Student: The target is a ubiquitin-like domain-containing protein from Guillardia theta: MPAESDPKRAKAEANLYPEHTWAANHPNPITVKVLVPKEEVNSKFNFNGQTVMLNSIATNCTIKDLKDKLTSYLGGLPANKMKLSTVKIGVLKDNMSIAYYNFLEGENLMVGMKERGGRK

The starting design is a 91-residue minibinder: SDEDMEGYSEEEKEFIRRGRRRFIEWALENGIMTKEMIPYLTPDQKEYLVILYKHLRSTDEPELRRELIDAIKETVGEVKEAMEEARRRAQ

Computed backbone of the complex, before any changes:
Amino acid sequence: MPAESDPKRAKAEANLYPEHTWAANHPNPITVKVLVPKEEVNSKFNFNGQTVMLNSIATNCTIKDLKDKLTSYLGGLPANKMKLSTVKIGVLKDNMSIAYYNFLEGENLMVGMKERGGRK
Amino acid sequence: SDEDMEGYSEEEKEFIRRGRRRFIEWALENGIMTKEMIPYLTPDQKEYLVILYKHLRSTDEPELRRELIDAIKETVGEVKEAMEEARRRAQ
Repeated sequence: MPAESDPKRAKAEANLYPEHTWAANHPNPITVKVLVPKEEVNSKFNFNGQTVMLNSIATNCTIKDLKDKLTSYLGGLPANKMKLSTVKIGVLKDNMSIAYYNFLEGENLMVGMKERGGRK
Repeated sequence: SDEDMEGYSEEEKEFIRRGRRRFIEWALENGIMTKEMIPYLTPDQKEYLVILYKHLRSTDEPELRRELIDAIKETVGEVKEAMEEARRRAQ
């Protein structure tokens, strides 16, 4: 399936610096701030409105790696049931690194449930 | 499709359905979206909009709230354009 199945994401990704260039200019590990929504009903996954601070995240860390780090914070929610998003890009792809998405120190990510409403 | 929620418990499915329903109700009530636009939401747009909406409800921080509202309106604007284009082609 083409990456352009989501035009907003494809346009936003086209405006990023190339991953290699970004990594070369931002070699230091960063802190990523994962915003968790507050769910008042059926919150078995610890969706309590907290911010999870993921420290010392290397530039080659993938979105999948971030999800794996989040599982223990979210009541055992498996990575394959998560979506991570930014306001700037939209929903992020598992196999891409934080350098690919041009993450800065303190980048805000939003976590949500993967709905599987669309098939690839 | 019957694979849309494969691997989810009934409680997880209801959690997901509730989020979708709450977003739609909020968007219609607040004039963010019209009922005629609903069929033009792609699955990816719907998933993203629900994520944005849930975070909007979860924060009192004014800058983040503004960013979330702007992202919602931008995405809904794309849905509206898709609907209007489809209607022009049908006329």

Where do they meet?

Tutor: Binder helix 3 lies across target strands carrying Leu35, Lys83, Ser85 and Met110. Helix 1 meets target Phe45, Phe47 and Met113, and helix 4 reaches target Lys8. All structures and binding changes here are computed, not measured. Each step edits the reference, the best design so far.

Student: Would K35E likely compromise the binder's hold?

Tutor: Unlikely; the predicted hold stays the same, and so does the reference. Neither side chain at this helix 2 position keeps in touch with the target.

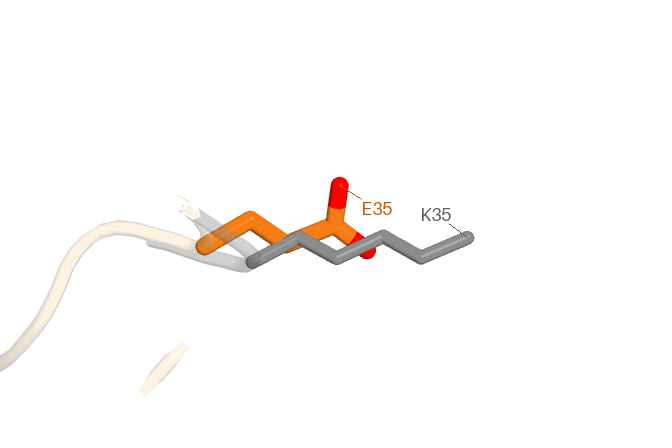
K35E, with the old side chain gray and the new one orange; target residues, blue in close-ups, are too distant to appear. Throughout, dashed lines are the polar contacts of just the one model drawn; the text follows the consensus of the predictions, so the two can differ.

Student: Does E74D retain, exceed or fall short of the reference's binding?

Tutor: It retains it in the prediction and is not adopted. On helix 4, the shorter aspartate loses Glu74's salt bridge to target Lys8, so that bridge seems dispensable here.

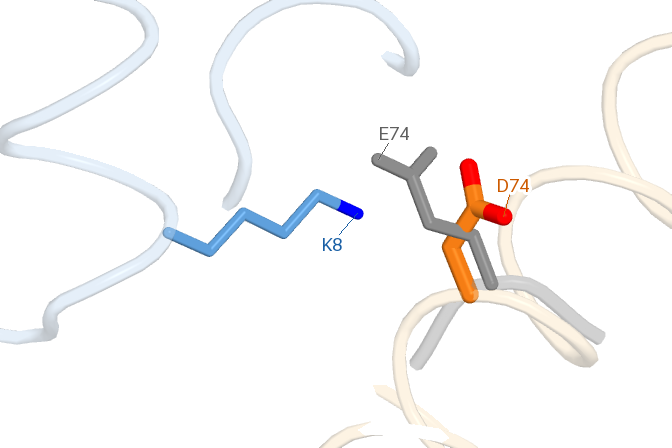
E74D beside target Lys8.

Student: H55V: good idea or bad idea for binding?

Tutor: Bad idea; predicted binding drops. His55 on helix 3 hydrogen-bonds to the target's Leu35 backbone and rests against Leu35, Pro37, Met110 and Val111. Valine touches only Leu35 and Met110, and its side chain cannot hydrogen-bond. Both losses probably matter, and histidine stays.

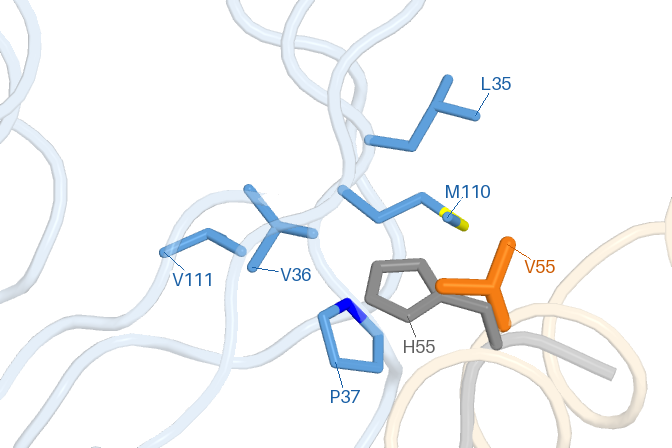
H55V with target Leu35, Pro37, Met110 and Val111.

Student: Would S9Q loosen the hold?

Tutor: Unlikely; the modelled hold is about equal. Either loop residue only grazes target Lys44. Binder Glu12 gains a salt bridge to that lysine without evident benefit, so the reference stands.

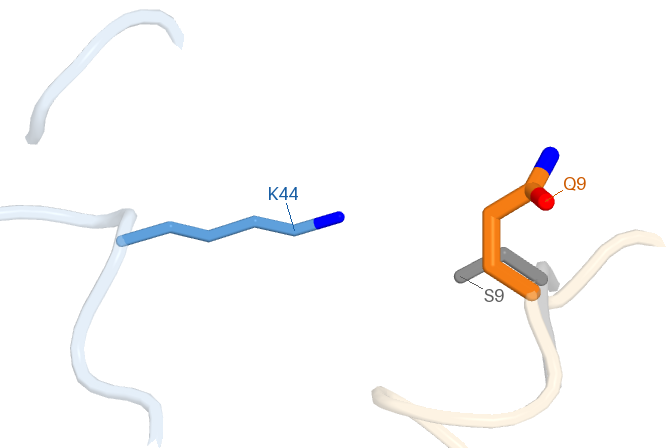
S9Q near target Lys44.

Student: How does E47R compare with the reference?

Tutor: It falls far short in predicted binding and is discarded. Glu47 on helix 3 forms a salt bridge with target Lys83 and a hydrogen bond to the Glu115 backbone. Arginine plausibly repels the lysine, but this variant cannot be placed reliably, so its contacts are unknown.

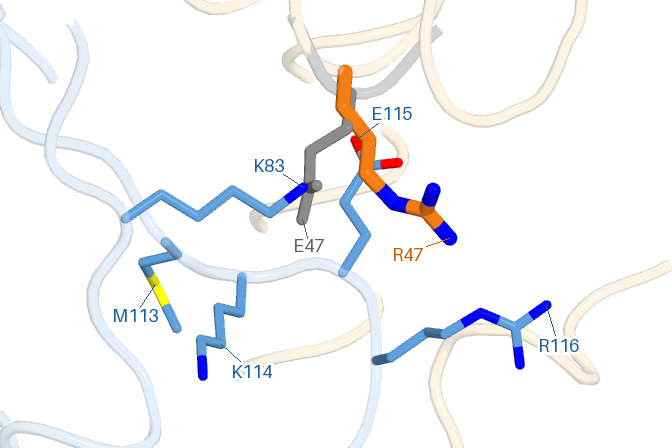
E47R with target Lys83, Glu115 and Arg116.

Student: Is E3I a good or bad idea?

Tutor: Neither, really; computed binding holds steady. Glu3, in the binder's opening loop, has no lasting partner. Isoleucine leans on target Glu115, apparently to little effect, and is not kept.

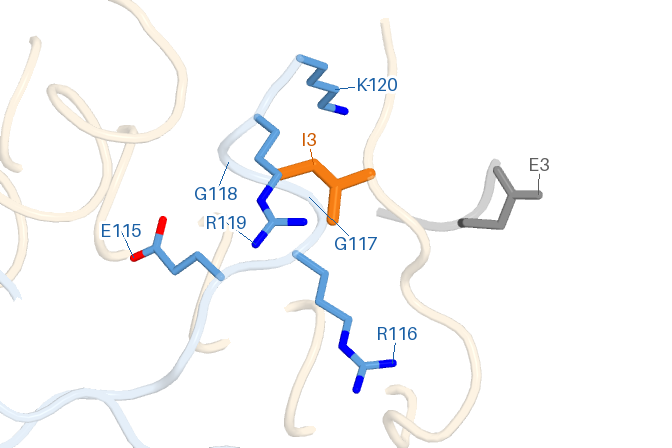
E3I near target Glu115 through Lys120, with the old binder overlaid on the new pose.

Student: Would T75I compromise the hold?

Tutor: Unlikely; the hold is predicted to tighten, and this becomes the reference. Thr75 on helix 4 brushes target Lys8, while isoleucine brushes Asp6 and Arg9, which explains little. Elsewhere, binder Gln45 gains a hydrogen bond to the target's Ser5 backbone, binder Glu74 pairs with Arg9, and binder Glu78 meets Asp6. The benefit may come indirectly, from how the target's N-terminal segment settles.

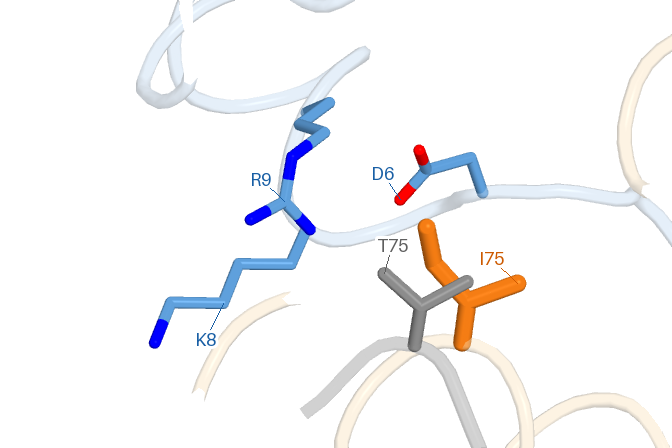
T75I with target Asp6, Lys8 and Arg9.

Student: Does A71E retain, exceed or fall short of that binding?

Tutor: It is expected to retain it, leaving the reference unchanged. Ala71 on helix 4 skims target Arg9 and Val87, and glutamate skims only Val87. Binder Gln45 loses its new hydrogen bond, suggesting that bond alone doesn't explain the previous gain.

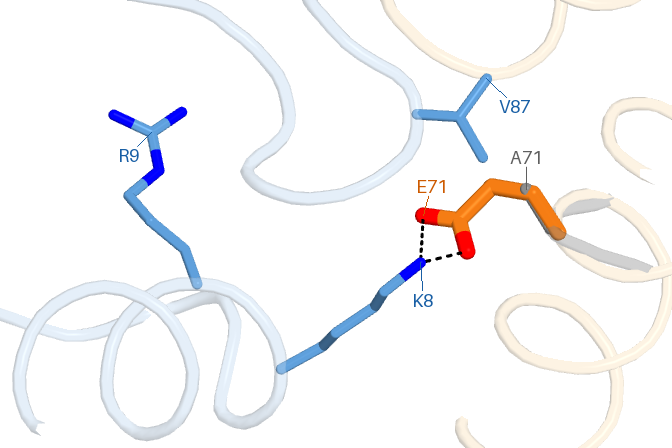
A71E with target Lys8, Arg9 and Val87.

Student: K54Q: good or bad for binding?

Tutor: Good; predicted affinity rises, and it joins T75I in the reference. Lys54 on helix 3 forms a salt bridge with target Glu39, whereas glutamine just grazes Pro37. However, Arg18 and Arg22 on binder helix 1 now both pair with Glu39. Removing the lysine may free that carboxylate for better-placed partners.

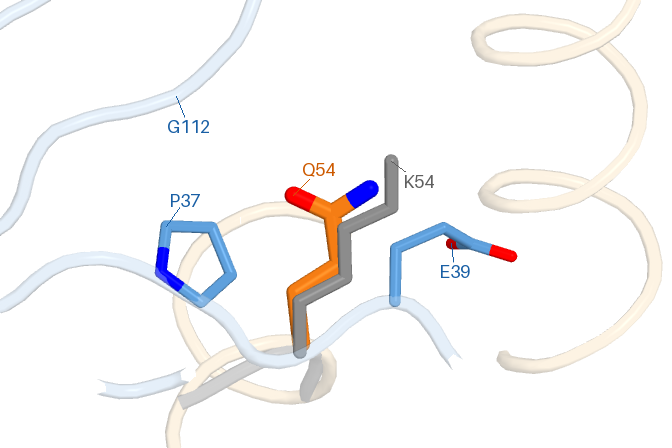
K54Q with target Pro37, Glu39 and Gly112.

Student: Would E47R compromise the hold of this reference?

Tutor: Yes, the predicted loss is large, so Glu47 stays. Arginine still lies against target Glu115 but loses the backbone hydrogen bond, and it puts a positive charge beside target Lys83. Turning a salt bridge into repulsion probably accounts for much of the damage.

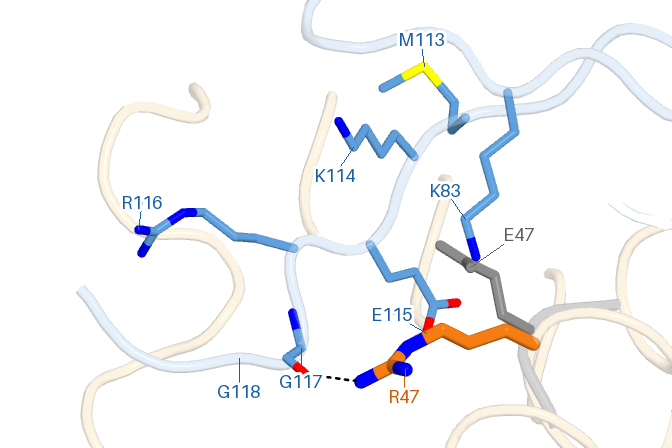
E47R with target Lys83 and Met113 through Gly118.

Student: Where does D4N stand against the reference?

Tutor: It retains the computed binding and is not carried forward. The binder's loop residue Asp4 rests on target Arg116 and Gly117, while asparagine touches that stretch only lightly. The negative charge seems unnecessary.

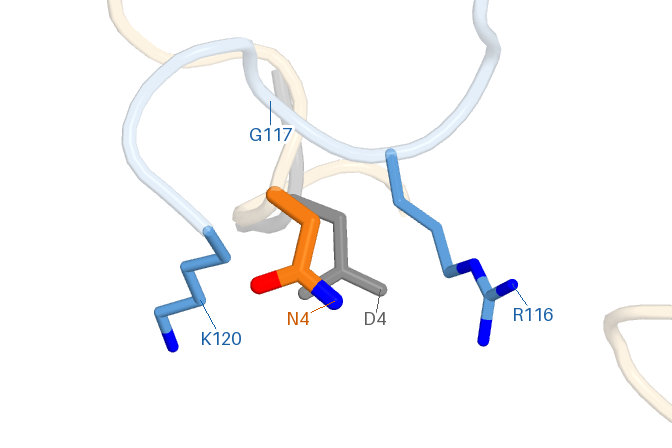
D4N near target Arg116, Gly117 and Lys120.

Student: And L52W, good idea or bad?

Tutor: Bad idea; predicted binding drops sharply, and leucine stays. Leu52 on helix 3 sits against target Met110. Tryptophan also reaches Ser85, Thr86 and Val87, but binder Glu47 and Gln45 lose their hydrogen bonds to the target backbone, and binder Asp44 nears the like-charged target Asp6. The bulky ring probably shifts the surrounding interface.

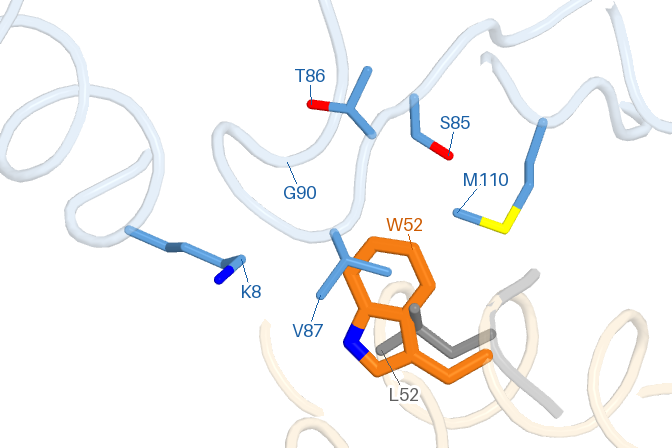
L52W with target Ser85, Thr86, Val87 and Met110.

Student: Is D44Y likely to weaken the hold?

Tutor: No, the modelled hold is similar, and the reference stands. Asp44 on helix 3 touches target Met1. Tyrosine instead meets Asp6, Arg9 and Val91, hydrogen-bonding to the Val91 backbone. Binder Gln45 meanwhile lets go of target Ser5, so gains and losses may cancel.

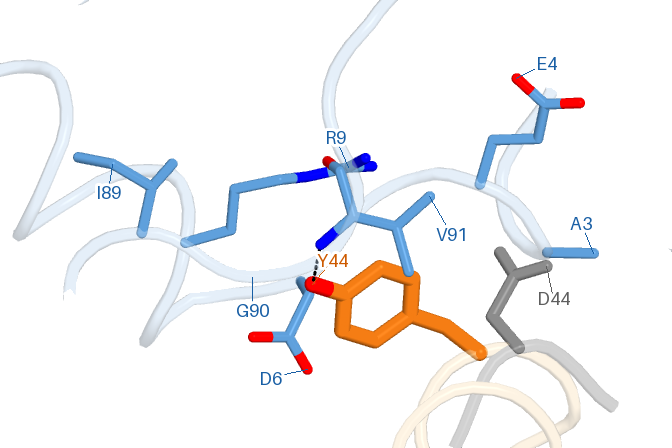
D44Y with target Asp6, Arg9 and Val91.

Student: Does Y48Q match, exceed or fall short of the reference?

Tutor: It falls short in the prediction and is dropped. Tyr48 on helix 3 spreads over target Met1, Arg9, Ser85, Gly90 and Val91, hydrogen-bonding to Arg9 and the backbones of Thr86 and Val87. Glutamine bonds to Ser85 and the Thr86 backbone but packs only against Gly90. Its polar tip apparently cannot replace the ring's breadth and reach.

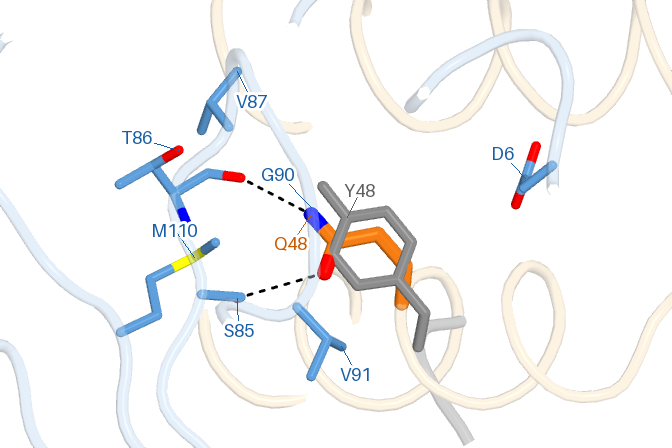
Y48Q with target Ser85, Thr86, Val87, Gly90 and Val91.

Student: I51Q: good or bad for binding?

Tutor: Bad; computed binding falls steeply, so isoleucine remains. Ile51 on helix 3 fits against target Lys83 and Gly112. Glutamine gains a hydrogen bond to Ser85 but leaves Gly112, and binder Tyr48 loses contacts too. Glycine exposes a flat patch of strand, which a branched nonpolar side chain probably covers better.

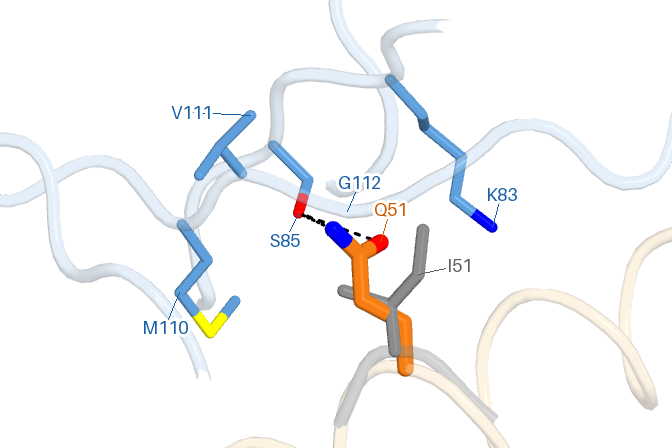
I51Q with target Lys83, Ser85 and Gly112.

Student: Would E47D compromise the hold?

Tutor: Yes, the predicted hold weakens, and the edit is not kept. Aspartate preserves the salt bridge to target Lys83 and adds one to Arg116, but it loses the Glu115 backbone hydrogen bond and sits near that residue's negative charge. Length seems to matter here as well as charge.

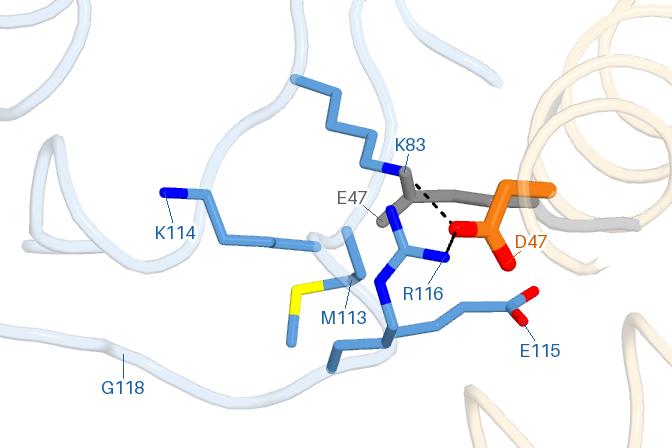
E47D with target Lys83, Glu115 and Arg116.

Student: Which design is best overall?

Tutor: The one carrying T75I and K54Q, whose interface is confidently modelled and whose predicted binding is far better than the start's: SDEDMEGYSEEEKEFIRRGRRRFIEWALENGIMTKEMIPYLTPDQKEYLVILYQHLRSTDEPELRRELIDAIKEIVGEVKEAMEEARRRAQ

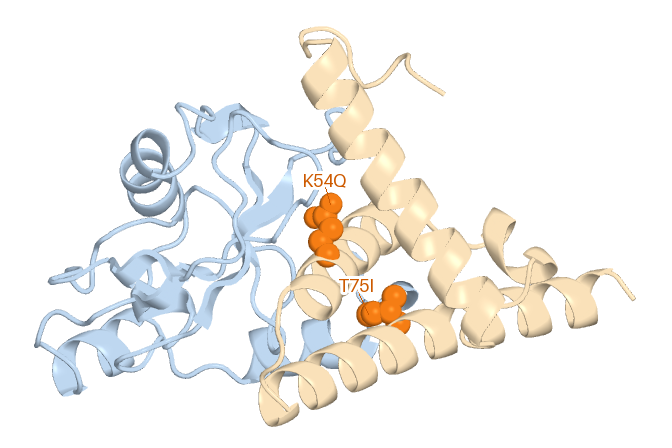
The final complex, with the target pale blue, the binder pale orange, and binder Gln54 and Ile75 as orange spheres.

Student: What does this target want from a binder?

Tutor: The predictions favor an interface built on helix 3. It has glutamate at 47 for target Lys83 and the Glu115 backbone, tyrosine at 48 for the stretch from Ser85 to Val91, isoleucine at 51 over Gly112, leucine at 52 against Met110, and histidine at 55 beside Leu35 and Pro37. Binder Phe15 and Ile16 add nonpolar cover for target Met113, though no edit tests them.

Around that core, they favor isoleucine at 75 and glutamine at 54, with helix 1 arginines serving target Glu39. The edits at binder positions 3, 4, 9, 35, 44, 71 and 74 make little predicted difference. The changes to avoid are a positive or shorter side chain at 47, glutamine at 48 or 51, a bulky ring at 52 and a small nonpolar residue at 55, even when they bring new contacts.